# A binder for a response regulatory domain: design notes

The target was a response regulatory domain-containing protein from Gemmatimonadota.

Target sequence: MSAPADRTVLVADDNPDQRALYVDILSHAGYSVIEARDGEEAIARARTERPALILMDVTMPGTSGWNAVRAVREQTETRDIPVIVITGLSGTRDRDASFAAGSDAYLSKPVSPRRLLEEVRRFLV

Starting binder sequence: PPPLTEEEERRLAEFFRDMLRRYLERHVGLEDEPLSPEEVARRFWQHNEGLWKDPRDDEIVEEEIRRIREEARRRR

Computed backbone of the complex, before any changes:
């Protein structure tokens, strides 16, 4: 139905400066970007907007990022949306946790603009 | 992952140009800075420390610094 959804990325991050940076990178690259400030908003917007991909920063307060990944995978409307997890914590433990929660890819901070775009492109045609 | 297309590379360079213009205007100056483009790039990356440097972008960033400085010089 919607061609904009094919290039729409949902960015979930509670840090406004960090979120703005991801939005800036993706917008320059030609993607449409929608934002979420916490896990609950991410779940709601994923359901209503049906983005083509979700970037989820799991360092959001209250462990809401991991819960949001699980919730996306549990709902029929959103379970097939690719999820890339971004975190600033140690890579090995967080990587295993991200895949256990259902993410499709894991990026540890620091994440370069080039690396971000390469990973996003893997999932969007 | 497959490399970025030429169009994607161009858009990435535009992103860096916009970031660098803001950085130079705030911290270094646009045309008469004694530092080499390489040294300005290093300080730019340190200012954004820990978040997003990729060695594959070093030449792009240095070239955009030169371009911004040339543009500023020509406007005088």
């Amino acid at each position: 139905m919607s061609a904009p959804a094919d290039r729409t990325v949902l960015v979930a991050d509670d840090n406004p400066d960090q979120r703005a940076l991801y939005v800036d990178i993706l917008s320059h690259a030609g993607y449409s970007v929608i934002e979420a400030r916490d896990g609950e908003e991410a779940i709601a917007r994923a359901r209503t907007e049906r983005p083509a991909l979700i970037l989820m920063d799991v360092t959001m307060p209250g462990t809401s990022g991991w819960n949001a990944v699980r919730a996306v995978r549990e709902q029929t409307e959103t379970r097939d949306i690719p999820v890339i997890v971004i975190t600033g914590l140690s890579g090995t433990r967080d990587r295993d946790a991200s895949f256990a929660a259902g993410s499709d890819a894991y990026l540890s901070k620091p994440v370069s603009p080039r690396r971000l775009l390469e990973e996003v492109r893997r999932f969007l045609v | 992952p497959p490399p970025l297309t030429e169009e994607e590379e161009r858009r990435l360079a535009e992103f860096f140009r916009d970031m660098l213009r803001r950085y130079l205007e705030r911290h270094v100056g646009l045309e008469d800075e004694p530092l080499s483009p390489e040294e300005v790039a290093r300080r730019f990356w340190q200012h954004n420390e820990g978040l997003w440097k990729d060695p594959r972008d070093d030449e792009i960033v240095e070239e955009e610094i030169r371009r911004i400085r040339e543009e500023a010089r020509r406007r005088r």

Every structure and every outcome below was computed, not measured; none of these effects has been tested at the bench.

## Helix 1 near H28, and the loop at position 50

The first mutant carried D to N at position 18, on the binder's helix 1. It ranked far worse than the starting design, which remained the incumbent. D18 had hydrogen-bonded to the target's H28. With N18 the model gave no pose that could be trusted, so the new contacts cannot be read. N is close to D in size but has no charge, so the negative charge beside H28 was probably what mattered.

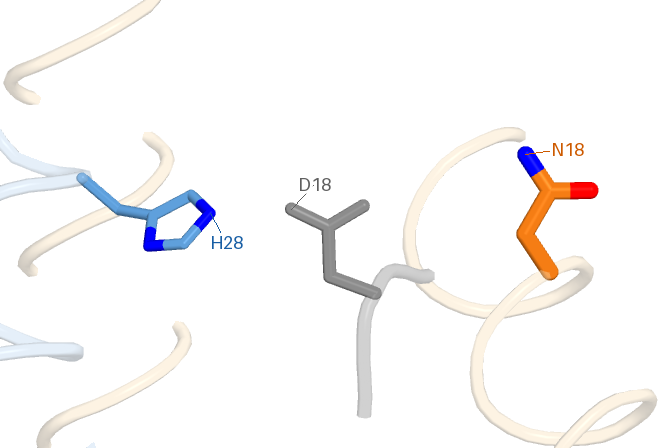
D to N at position 18, with the mutant laid onto the earlier design's pose: old side chain gray, new one orange, target residue H28 blue. The close-ups each come from a single predicted structure, whose polar contacts are dashed; the text counts only contacts that most of the models share.

The next mutant changed G to Q at position 50, in a binder loop. It ranked better and became the incumbent. G50 had only come near the target's P110, whereas Q50 formed a backbone-to-backbone hydrogen bond with the target's V111. The binder's W52 now packed on V111 too, though D54 no longer packed on the target's R114. Any side chain makes a loop less flexible than G does, which may have helped this segment settle against the target.

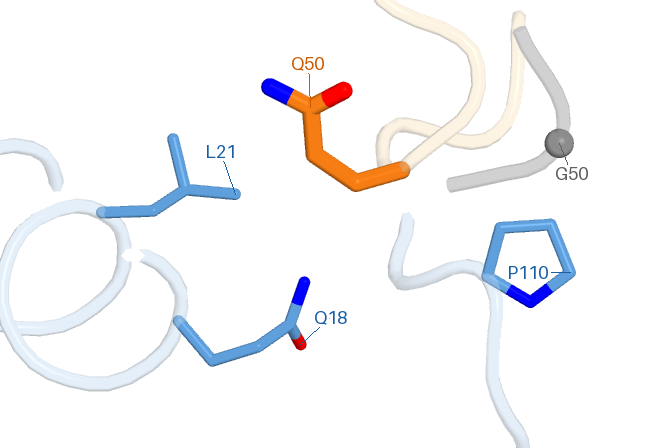
G to Q at position 50, with the old binder laid onto the new pose, near target residues Q18, L21 and P110.

E to A at position 14, on helix 1, came next. This substitution was predicted to be tolerated, with no real change in rank, and the incumbent stayed. E14 had made only marginal contact with the target's H28, and A14 did the same. Nearby, P2 gained a backbone hydrogen bond to the target's R121 while R11 stopped packing on H28. A side chain with so little contact probably had little to lose.

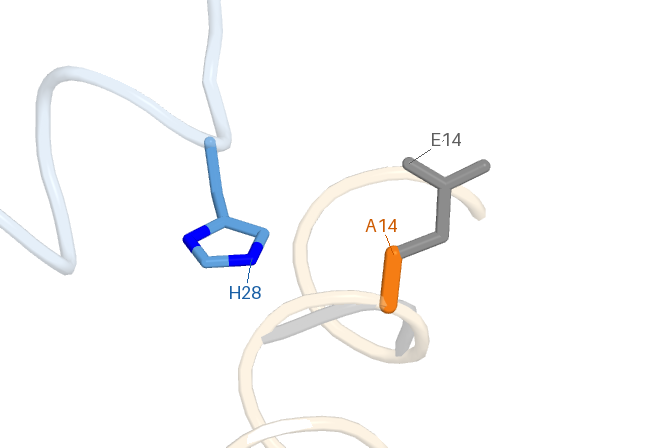
E to A at position 14, near target residue H28.

## The N-terminal segment and helix 1 against R114 to R122

One mutant combined L to Y at position 4, in the N-terminal loop, with E to L at position 9, on helix 1. It was expected to be a weaker binder than the incumbent, which was kept. L4 had packed on the target's L117 and E118; the Y4 side chain hydrogen-bonded to the backbone of R114 and E118 and packed on E118 and R121. E9 had formed a salt bridge with R114, and L9 hardly touched that residue. Losing this charge pairing is a plausible cause, but the two substitutions were not separated.

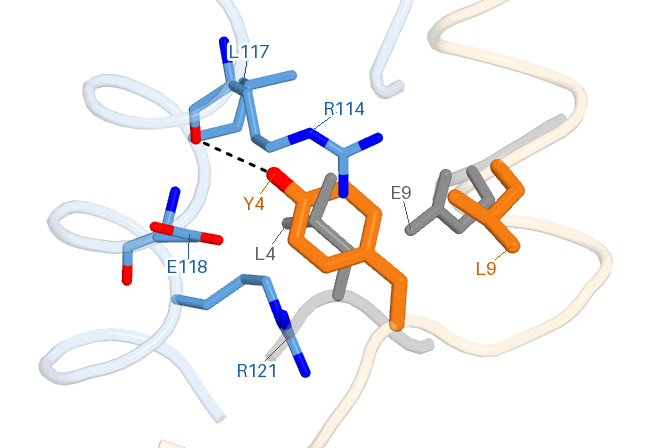
L to Y at position 4 and E to L at position 9, near target residues R114, L117, E118 and R121.

L to I at position 51, in the binder loop next to Q50, followed. The mutant ranked worse, and the incumbent was unchanged. Both side chains packed on the target's L21 and P113, so the direct contacts do not explain the result. The one recorded loss was next door, where W52 no longer packed on V111. The different branching of I may have disturbed the loop slightly.

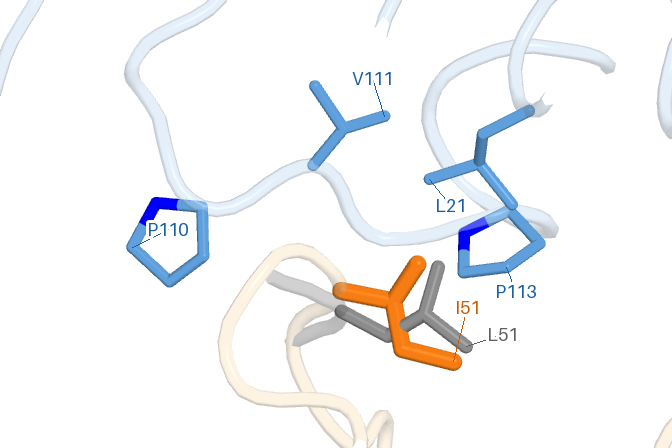
L to I at position 51, near target residues L21, P110, V111 and P113.

At position 3, in the N-terminal loop, P was replaced by E. Predicted affinity was about the same, and the incumbent held its place. P3 had made a backbone hydrogen bond to the target's R121. E3 lost it and sat loosely near E118 and R121, while P1 stopped packing on R122. An acid between a like charge and an opposite one may gain and lose in similar measure.

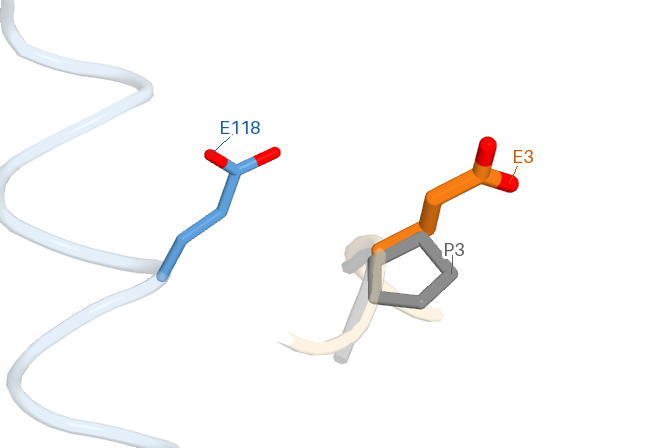
P to E at position 3, near target residue E118.

The next substitution was L to F at position 12, on helix 1. It was predicted to be severely damaging, and the incumbent was retained. L12 had packed on the target's R114 and L117; F12 touched both and P113 as well. Meanwhile L4 lost its packing on L117, and F16 lost its packing on P113. The larger ring probably crowded its neighbors, so its own extra contact did not pay.

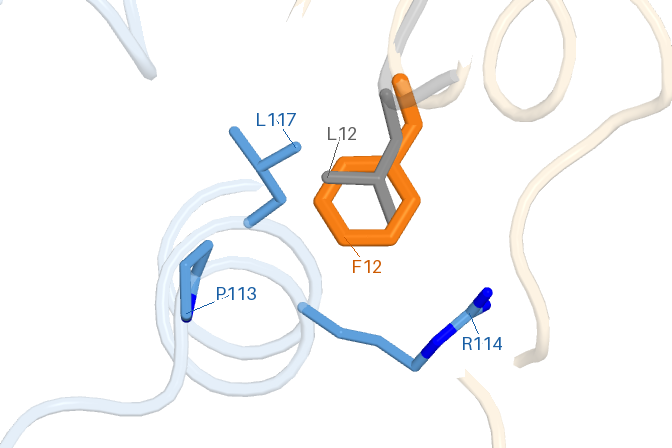
L to F at position 12, near target residues P113, R114 and L117.

## The 50 to 52 loop beside N15, Q18 and V111

Two loop substitutions were then made together: Q to Y at position 50 and W to G at position 52. The mutant ranked better and became the new incumbent. Q50's backbone bond with V111 gave way to a hydrogen bond from Y50 to the target's N15, with packing on D17 and Q18. W52 had packed on P110, V111 and S112; G52 kept only its backbone-to-backbone hydrogen bond with V111. Elsewhere, M19 now packed on the target's L21, and P2 hydrogen-bonded through its backbone to R121. Y offers both an aromatic ring and a polar group, which may suit this polar patch, but the gain belongs to the pair.

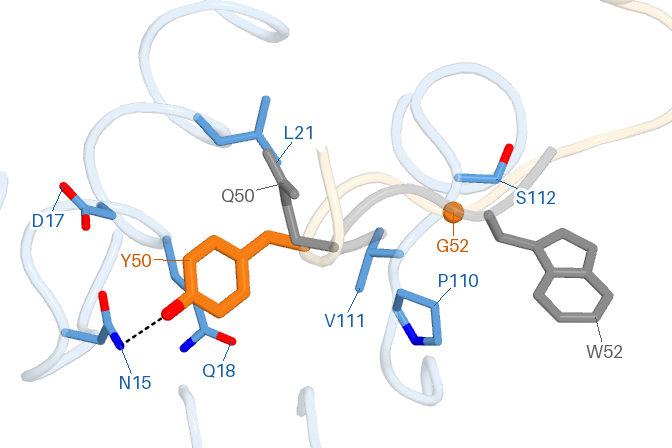
Q to Y at position 50 and W to G at position 52, near target residues N15, D17, Q18, L21, P110, V111 and S112.

The same two positions changed again in a mutant with Y to H at position 50 and G to E at position 52. Its predicted affinity was lower, and the incumbent stayed. H50 lost the contacts with N15, D17 and Q18, packing on L21 instead and forming a backbone-to-backbone bond with V111. E52 kept its own backbone bond with V111 and added packing on P110 and S112. Further away, R56 lost its salt bridge with the target's E118. The smaller ring of H50 may have been a poorer fit for the polar patch, though E52 could equally be to blame.

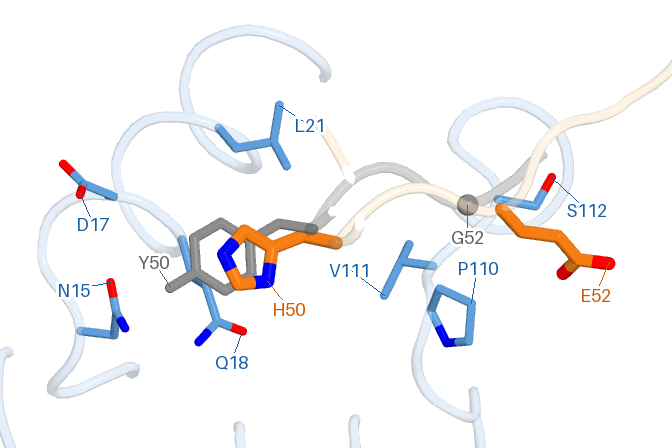
Y to H at position 50 and G to E at position 52, near target residues N15, D17, Q18, L21, P110, V111 and S112.

## Both ends of helix 1 and the loops beside them

P to V at position 2, in the N-terminal loop, was paired with E to A at position 14. The pair was expected to bind about as well as the incumbent, which was not replaced. P2's backbone hydrogen bond to R121 was exchanged for packing of V2 on the target's R121 and R122. Position 14 still made only marginal contact with H28. One modest contact seems to have stood in for another.

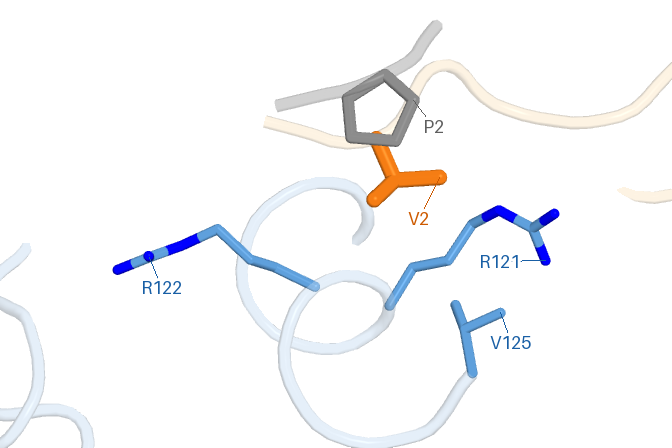
P to V at position 2, near target residues R121, R122 and V125.

Another mutant joined M to R at position 19, near the end of helix 1, with G to D at position 52. It ranked worse, leaving the incumbent in place. M19 had packed on the target's L21; R19 instead formed a salt bridge with D24. D52 packed on P110, V111 and S112 and kept the backbone bond with V111, but L12 lost its packing on P113. Giving up a greasy contact for a charged one may have cost more than it returned, although D52 may share the blame.

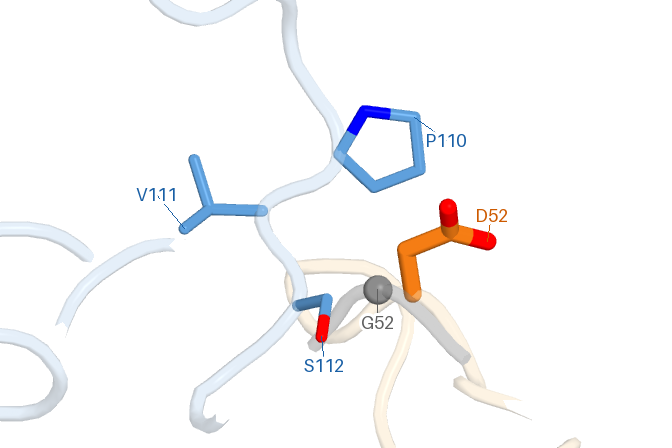
G to D at position 52, near target residues P110, V111 and S112.

E to A at position 14 was then tried alone on the current incumbent. Again it was predicted to be tolerated without clear gain or loss, and nothing was carried forward. Both side chains only grazed the target's H28, which fits a position that contributes little.

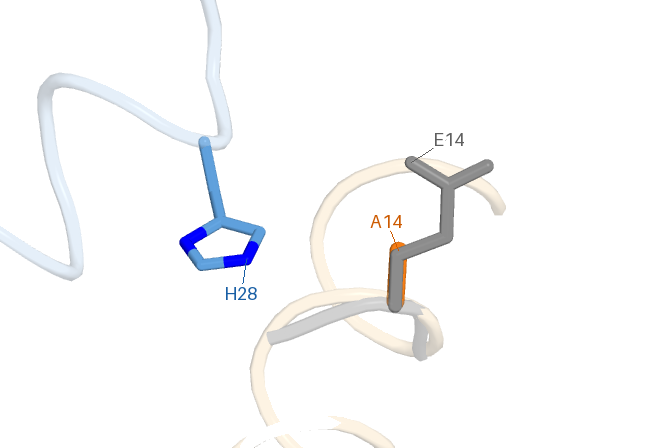
E to A at position 14 in the later design, near target residue H28.

The following mutant held L to Y at position 4 and F to L at position 16, on helix 1. It was expected to be a weaker binder, so the incumbent stood. Y4 swapped packing on R114 and L117 for side-chain hydrogen bonds to the backbone of R114 and E118, and packed on E118 and R121. F16 had packed on P113, which L16 hardly reached. Contacts of R11 and D18 with H28, and of F15 with L21, were also reduced. The smaller side chain at 16 may have left a gap, but the effects of the two changes cannot be told apart.

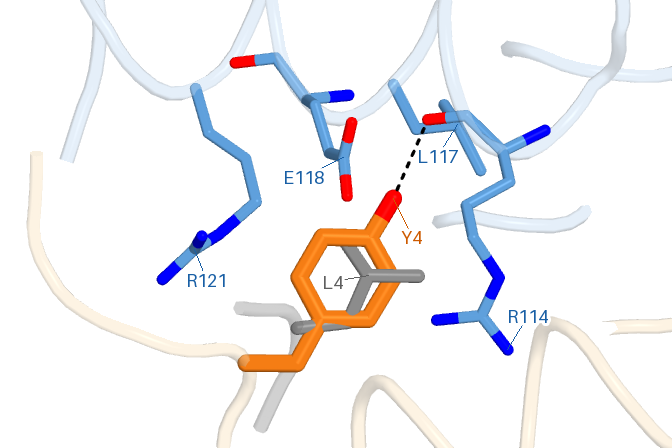
L to Y at position 4, near target residues R114, L117, E118 and R121.

F to Y at position 16 was combined with L to I at position 51. The mutant ranked level with the incumbent, which was kept. Y16 still packed on P113, and I51 still packed on L21 and P113. M19 lost its packing on L21, while L12 gained packing on L117. Y preserves the aromatic ring of F, which probably explains why the contact at 16 survived.

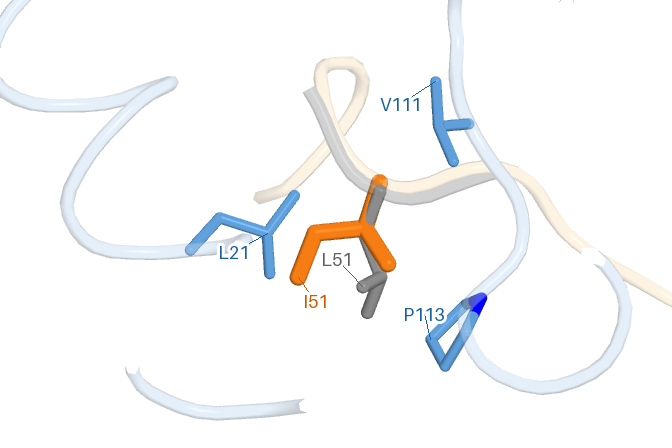
L to I at position 51, near target residues L21, V111 and P113.

P to V at position 2 and P to E at position 3 were tested together in the N-terminal loop. This pair was predicted to be neutral, and the incumbent did not change. Both prolines lost their backbone hydrogen bonds to R121. V2 packed on R121 and R122 in return, while E3 stayed only loosely near R121. The new packing may have offset the lost bonds.

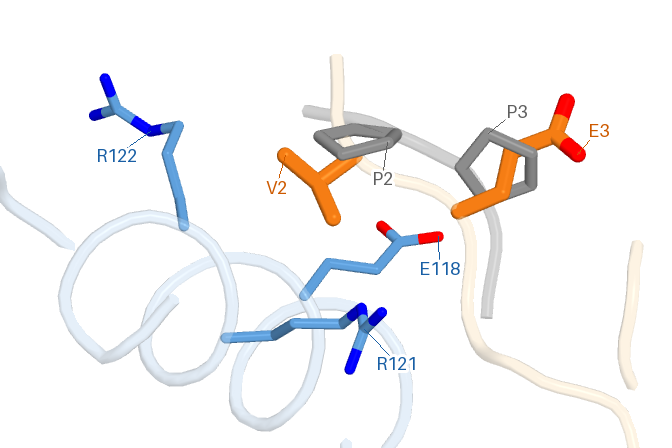
P to V at position 2 and P to E at position 3, near target residues E118, R121 and R122.

The last mutant had P to S at position 1 and R to N at position 11, on helix 1. Its predicted affinity was essentially unchanged, and the incumbent remained. S1 kept packing on E118, added packing on R122 and hydrogen-bonded to E119. N11 packed on H28 and A29 just as R11 had, while P2 lost its backbone bond to R121. These small exchanges probably balanced out.

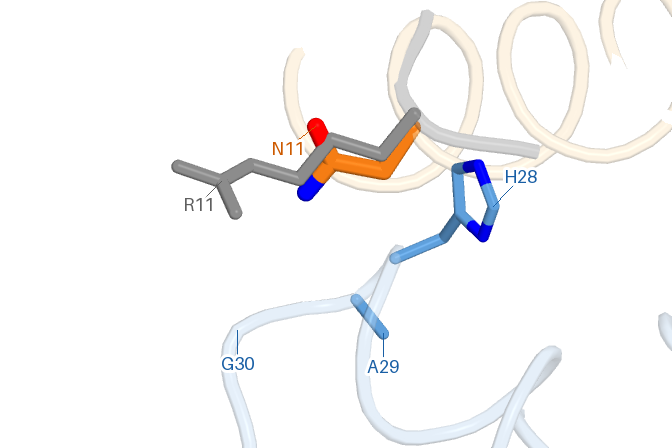
R to N at position 11, near target residues H28, A29 and G30.

## The final complex

The overall best was the design carrying Y50 and G52, which ranked far better than the starting design, with a confidently predicted interface.

Final binder sequence: PPPLTEEEERRLAEFFRDMLRRYLERHVGLEDEPLSPEEVARRFWQHNEYLGKDPRDDEIVEEEIRRIREEARRRR

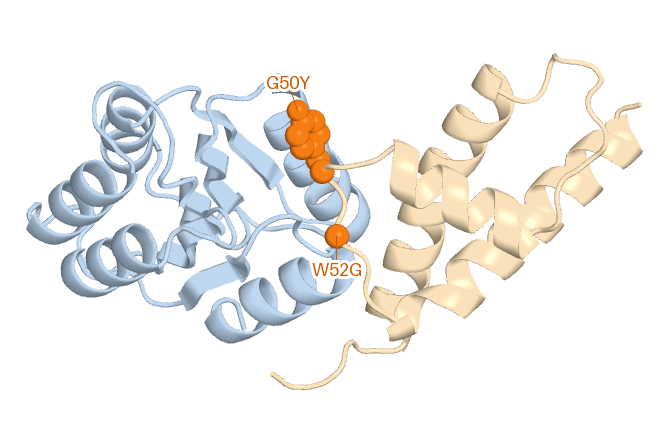
The whole final complex, with the target in pale blue, the binder in pale orange, and the side chains that differ from the start as orange spheres.

## What this target wants from a binder

The predictions favor an acid at position 18, facing the target's H28; even the neutral look-alike N was severely damaging. They favor L at position 12, against P113 and R114, and argue against the bulkier F.

In the loop, position 50 wants a side chain rather than G. Y was the best seen, reaching N15, D17 and Q18, but it arrived together with G52. Both mutants with an acid at 52 ranked worse, each alongside another change, so avoiding acids there is only a cautious suggestion. L at 51 is the safer choice: I ranked worse alone, yet was tolerated later beside Y16.

At position 16, an aromatic side chain on P113 looks sensible, since Y was tolerated and L appeared only in a weaker pair. Keeping L4, E9 and M19 is also prudent, though their replacements were never tested alone.

Positions 1, 2, 3, 11 and 14 tolerated the changes tried and offer room for other needs. F15 packs widely on the target, and E8, R22, R56 and D57 form salt bridges with it. None of these was varied, so their importance is inferred from contacts alone.